# Editing a minibinder against a bacterial limonene-1,2-epoxide hydrolase domain-containing protein

Target sequence: MSTENEQLVTDFCNAWSRKDVDEILSYLAEDCFYHNIPMKPCVGHDQIRKFIEPFLKGAQSASFDIIHTASSSHVVMNERVDYFVMGDKNLALPVMGVFEIQDGKIAAWRDYFDMATFNQQMA

Starting binder sequence: SFNDLSPEEKQKVMDEIEDIMKDLLKESAEKGPTRGVDNSFRFFAFVHKALFGDKAFDDFLKSV

Backbone model:
Amino acid sequence: MSTENEQLVTDFCNAWSRKDVDEILSYLAEDCFYHNIPMKPCVGHDQIRKFIEPFLKGAQSASFDIIHTASSSHVVMNERVDYFVMGDKNLALPVMGVFEIQDGKIAAWRDYFDMATFNQQMA
Amino acid sequence: SFNDLSPEEKQKVMDEIEDIMKDLLKESAEKGPTRGVDNSFRFFAFVHKALFGDKAFDDFLKSV
Repeated sequence: MSTENEQLVTDFCNAWSRKDVDEILSYLAEDCFYHNIPMKPCVGHDQIRKFIEPFLKGAQSASFDIIHTASSSHVVMNERVDYFVMGDKNLALPVMGVFEIQDGKIAAWRDYFDMATFNQQMA
Repeated sequence: SFNDLSPEEKQKVMDEIEDIMKDLLKESAEKGPTRGVDNSFRFFAFVHKALFGDKAFDDFLKSV
């Protein structure tokens, strides 16, 4: 249960390096609640696609580099650094992720990070 | 990769990002600014500038 859930989230994070939006969405429940905590949430595949697809089309590369994973019950948490190459900018954003698993899919995904760090790297 | 996209495909990416930003600006105007909406706009403004440069983003701002 917890090892299986941890592997699901690890596989999801690794899928970002392939930049295939349909593959990424396949890990998410149809009504998945996706929330970058400093930002506006996205609910469901249509809203999530509108958020991630333009970003990933623009990225030369993407990588979610997991540092630590822990789980309890249906919840997986990971500490990671999200790397993106976008035009001439390089992102390395520390993130704490929380993932709620239901029926073998990610039903909720919350990313906690410092918006000031994001803004500084983007300046 | 983005640099391999045709001019038409690049324009489509720009249009999609600009539509999202327009929706965020409309929400802010109708309901008042919020931190979440402002930060979402900043994120897409970054994506737009990183891919198309500062001039293209400035032109977008003038158009809205």

All structures and outcomes are computed, not measured, with each edit judged by how a structure prediction model scores the interface.

## The binder's first and second helices

The first candidate carries N39H. Binder Asn39, in the second helix, hydrogen-bonds to the backbone of target Pro38 and rests against target Met115. The candidate ranks about level with the starting design, which remains the parent sequence, the one that receives new edits. His39 keeps both interactions and also leans on Pro38, while several contacts shift elsewhere. Histidine can donate a hydrogen bond as asparagine does, which may make the two interchangeable here.

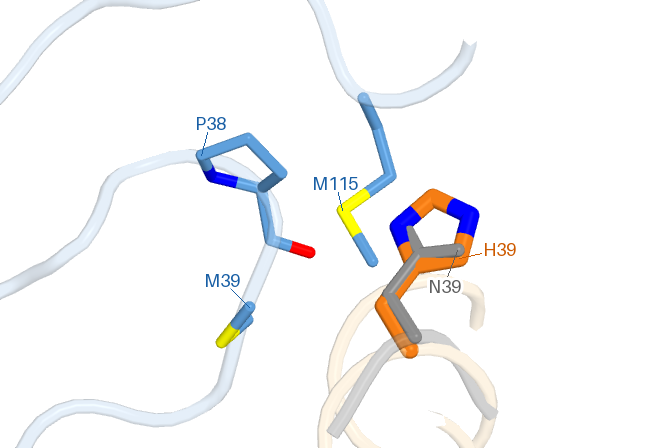
N39H beside target Pro38, Met39 and Met115, with the old side chain gray, the new one orange and target residues blue. Dashes in these pictures mark polar contacts in a single prediction; a bond that most other predictions lack is treated as absent in the text.

Next, F43D changes binder Phe43, whose ring sits among target Met39, Phe51, Phe55 and Phe118. This candidate ranks far lower than the parent sequence. The prediction yields no reliable placement for the binder. A likely reason is that aspartate fills little of this hydrophobic pocket and brings a charge that is costly to remove from water.

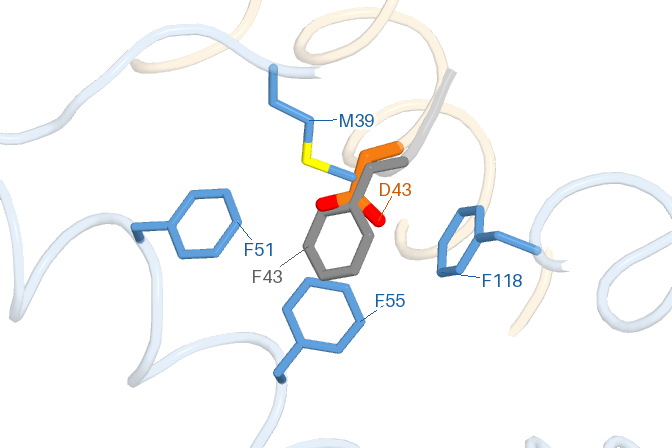
F43D with target Met39, Phe51, Phe55 and Phe118.

L24D alters binder Leu24, a first-helix residue that only grazes target Lys40. By the score, the result is far inferior. No dependable pose emerges, and so faint a target contact does not explain the drop. Leucine may instead support the binder's own fold, a job poorly suited to aspartate, which is charged and a weak helix former.

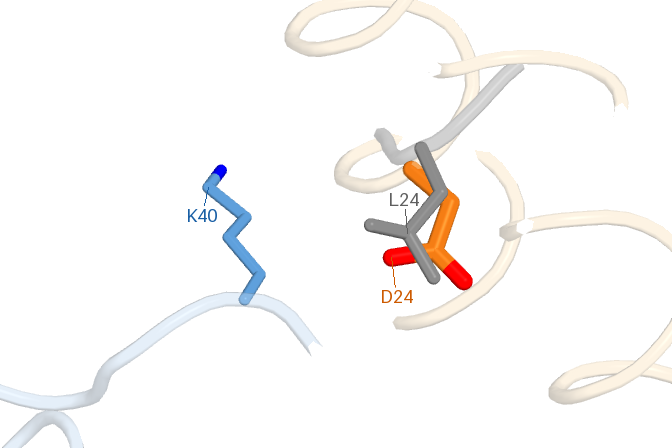
L24D laid onto the pose of the parent sequence, near target Lys40.

F2Q/E16Y replaces binder Phe2, which lies against target Gly58 from the N-terminal loop, and binder Glu16, which forms a salt bridge from the first helix to target Lys57. The pair ranks lower. Gln2 only brushes target Lys57 and Gln60, while Tyr16 contacts target Lys50 and Pro54 and hydrogen-bonds to the Lys50 backbone. These gains apparently do not repay the loss of the phenyl ring or the salt bridge, though the two effects cannot be separated.

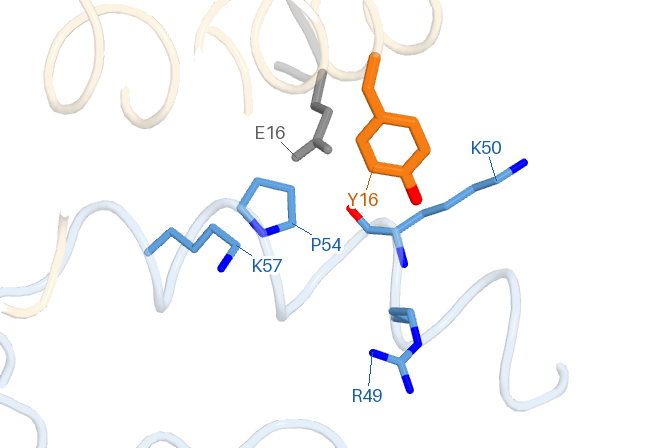
E16Y with target Arg49, Lys50, Pro54 and Lys57.

E27D/L51F edits both helices. Binder Glu27 makes a salt bridge with target Lys40, and binder Leu51 touches target Gly58. The candidate ranks far below the parent sequence, and its position on the target is uncertain. The shorter aspartate might fall short of the lysine, or the rigid ring might crowd the backbone around the glycine. Either or both could be responsible.

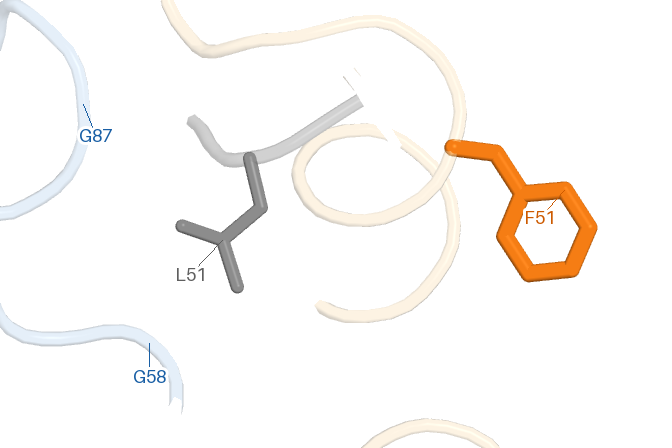
L51F laid onto the pose of the parent sequence, near target Gly58 and Gly87.

F43I returns to binder Phe43 and its pocket of target Met39, Phe51, Phe55 and Phe118. Isoleucine is inferior by the score, though less severely than aspartate. Ile43 touches target Met39, Met115 and Phe118 but no longer reaches Phe51 or Phe55. Together, the two candidates suggest that hydrophobicity meets only part of the pocket's needs, and that the reach and flat face of an aromatic ring matter too.

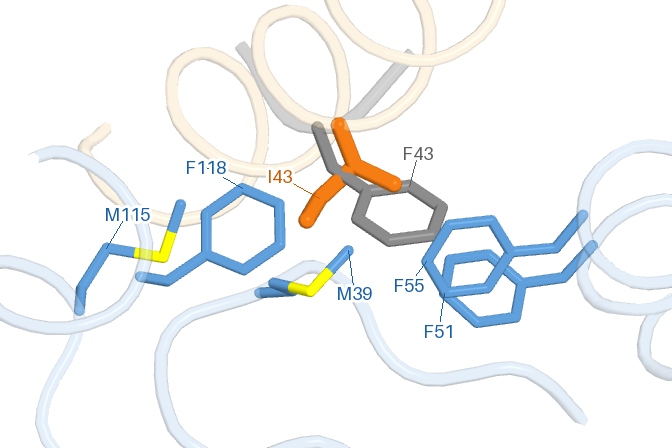
F43I among target Met39, Phe51, Phe55, Met115 and Phe118.

## Around target Pro38 and Met39

G36E/D58A changes binder Gly36, a second-helix residue in light contact with target Pro38, Met39 and Lys40, and binder Asp58, a third-helix residue with no consistent target contact. The candidate ranks higher and becomes the parent sequence. Glu36 now lies against target Met39, while Ala58 still has no regular partner. Replacing glycine plausibly adds contact surface and steadies the helix, but alanine also favors helices, so neither edit can take sole credit.

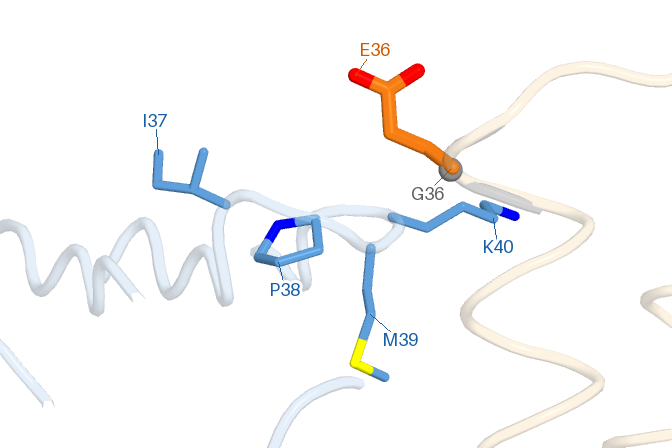
G36E beside target Ile37, Pro38, Met39 and Lys40.

In N3Q/N39F, the old residues are binder Asn3, which skims target Gln60, and binder Asn39, with its bond to the target Pro38 backbone and its contact with Met115. This candidate ranks lower than the new parent sequence. Gln3 still skims Gln60. Phe39 spreads across target Pro38, Met39, Phe113, Met115, Phe118, Asn119 and Met122, but the hydrogen bond is gone, and binder Phe46 loses target Asn119 and Ala123. If position 39 is the cause, broad contact may be a poor trade for a well-placed polar bond and undisturbed neighbors.

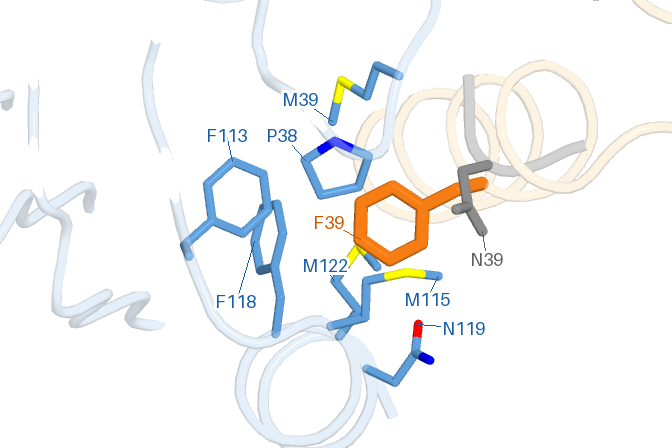
N39F with target Pro38, Met39, Phe113, Met115, Phe118, Asn119 and Met122.

## Beside target Lys57, Lys50 and Lys40

F2H changes only binder Phe2, the loop residue resting on target Gly58. The score places it below the parent sequence. His2 settles against target Lys57 instead, and among other shifts, binder Leu5 gains contact with that lysine as binder Val13 loses it. The smaller, more polar ring seems to seat this end of the binder less well.

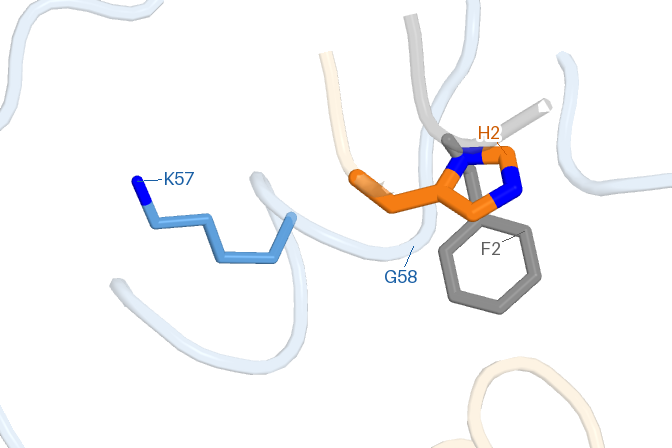
F2H next to target Lys57 and Gly58.

D23L puts leucine in place of binder Asp23, which forms a salt bridge from the first helix to target Lys50. The ranking is essentially unchanged, and the parent sequence stays. Leu23 finds no lasting target contact, while binder Phe46 exchanges target Asn119 and Ala123 for Phe55 and Met86. The salt bridge may be worth little, as is common where water competes for the charges, or shifts elsewhere may offset its loss.

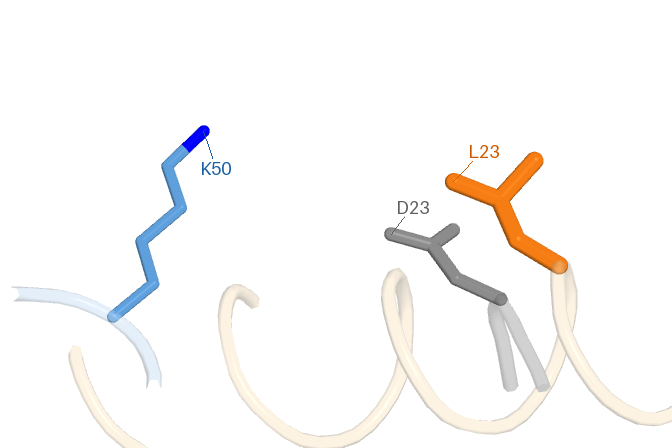
D23L with target Lys50.

S40E lengthens binder Ser40, a second-helix residue hydrogen-bonded to the backbone of target Lys40. The candidate is superior by the score, so S40E joins G36E/D58A in the parent sequence. Glu40 also bonds to that backbone, and adds contacts with target Met39, Lys40 and Phe51. Its longer side chain probably fills space that serine leaves empty, without giving up the polar link.

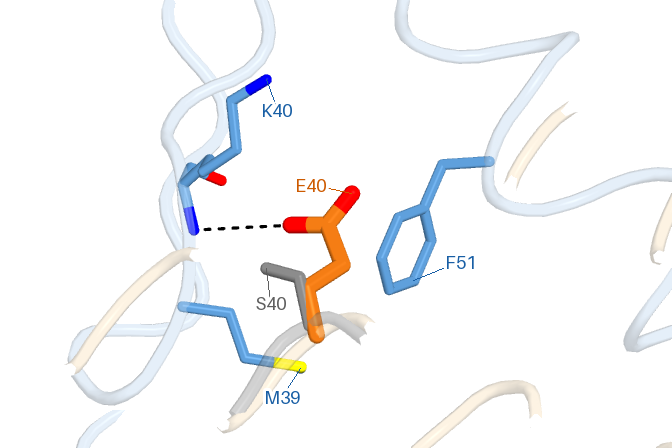
S40E among target Met39, Lys40 and Phe51.

## The binder's N-terminal loop and the helices beyond it

N3Y places tyrosine at binder Asn3, which has only a glancing contact with target Gln60. The candidate ranks about even with the parent sequence and is not kept. Tyr3 both lies against Gln60 and hydrogen-bonds to it. At the flexible end of a chain, the cost of holding a residue still may cancel such a gain.

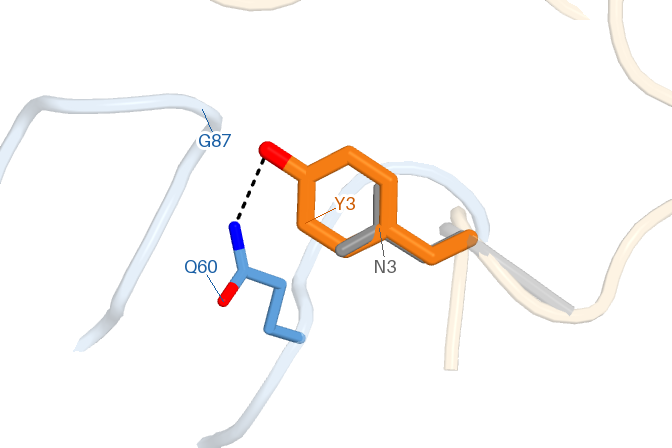
N3Y near target Gln60 and Gly87.

S1G/V47I edits binder Ser1, loosely touching target Lys19, Ala59 and Gln60, and binder Val47, which meets target Phe55 and Met86 from the second helix. The score finds the candidate comparable, and neither edit carries forward. Gly1 and Ile47 keep the same partners. Binder Phe2 and Asn3 gain hydrogen bonds through their backbones in the region of target Ala59 and Gln60, while binder Ile17 loses target Pro54. Position 47 appears to accept either branched hydrophobic residue, although opposing effects could be hidden in the pair.

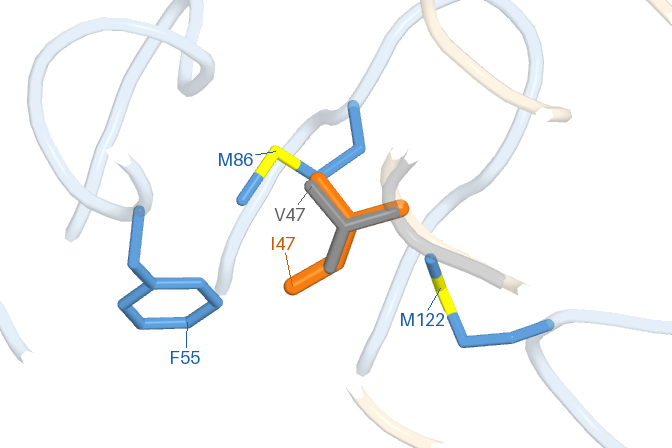
V47I with target Phe55, Met86 and Met122.

E36D shortens binder Glu36, which in the current parent sequence contacts target Met39 and Lys40. The two rank about the same, so glutamate stays. Asp36 keeps both contacts, suggesting that the exact length of this acidic side chain matters little.

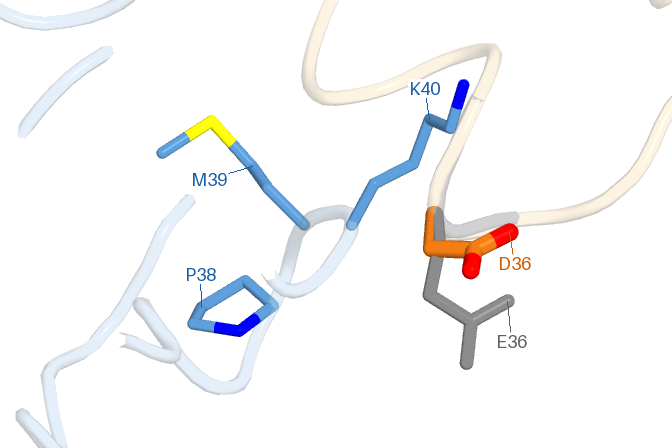
E36D beside target Pro38, Met39 and Lys40.

F2Y/N39S changes binder Phe2, now against target Lys57 and Gly58, and binder Asn39, still bonded to the target Pro38 backbone and touching Met115. The combination is inferior by the score. Tyr2 keeps the Gly58 contact and forms a backbone-to-backbone hydrogen bond with Lys57. Ser39 retains Met115 but lacks the bond to Pro38, perhaps because it is too short. Neither edit is isolated, but the result fits a preference for a nonpolar ring at position 2 and a hydrogen bond from position 39.

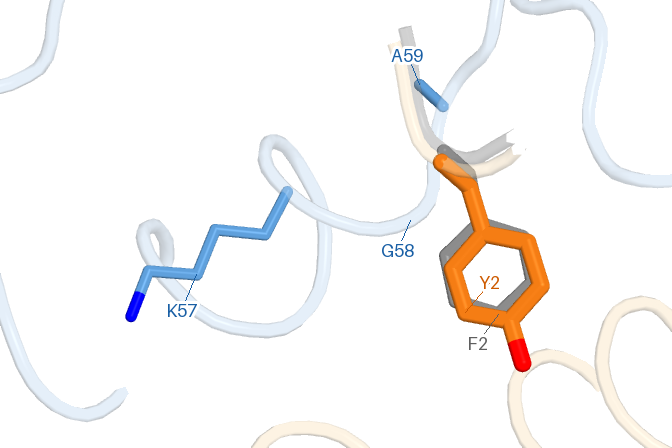
F2Y with target Lys57, Gly58 and Ala59.

I17W enlarges binder Ile17, a first-helix residue that sits on target Pro54. This candidate ranks far lower. Trp17 reaches both Pro54 and Phe55 on the target, but binder Phe2 loses target Lys57, and binder Ile20 and Asp23 both lose target Lys50. The bulky indole may wedge the first helix away from its other contacts.

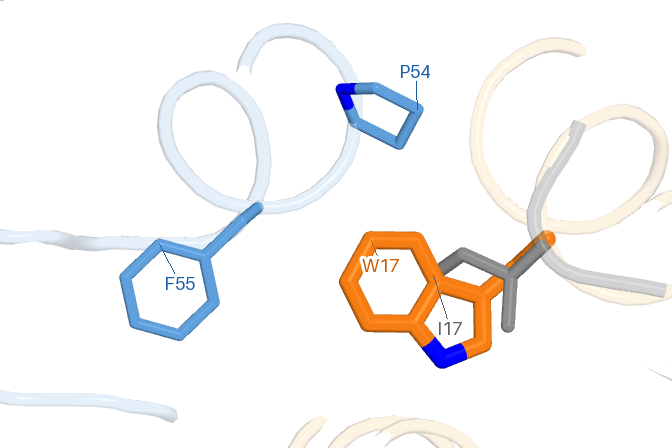
I17W against target Pro54 and Phe55.

## The interface as a whole

The best design carries G36E/S40E/D58A. It ranks far higher than the starting binder, and its interface is predicted with confidence.

Final binder sequence: SFNDLSPEEKQKVMDEIEDIMKDLLKESAEKGPTREVDNEFRFFAFVHKALFGDKAFADFLKSV

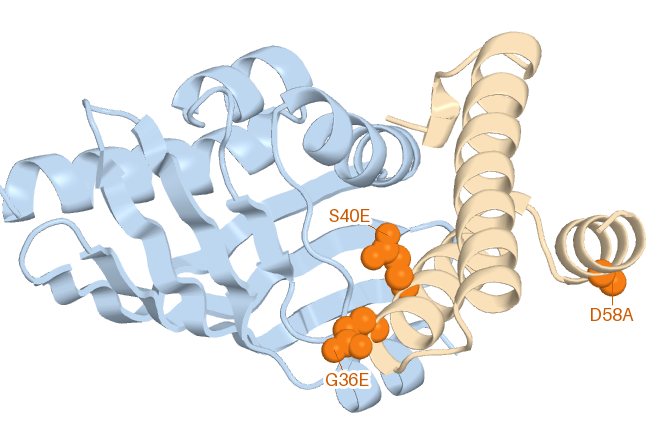
The final complex, with the target pale blue, the binder pale orange and the side chains of G36E/S40E/D58A as orange spheres.

The predictions favor an interface built on the binder's second helix, with an aromatic ring at position 43 among target Met39, Phe51, Phe55 and Phe118. Binder Phe44, Phe46, Val47, Ala50 and Leu51 extend this hydrophobic face across target Phe51, Phe55, Met86 and Met122, and isoleucine appears acceptable at 47. Along target Pro38 to Lys40, the favored binder residues combine close contact with backbone hydrogen bonds: asparagine or histidine at 39 and glutamate at 40. Glutamate and aspartate serve about equally at binder position 36.

At the edges, the predictions favor keeping binder Phe2, Ile17 and Leu24, and, less certainly, Glu16, Glu27 and Leu51, which are changed only in paired edits. Binder positions 3 and 23 look more permissive. The predictions disfavor aspartate at 24 or 43, more polar residues at 2, and tryptophan at 17. They also caution against buying extra contact at one position at the expense of a backbone hydrogen bond or the fit of neighboring residues.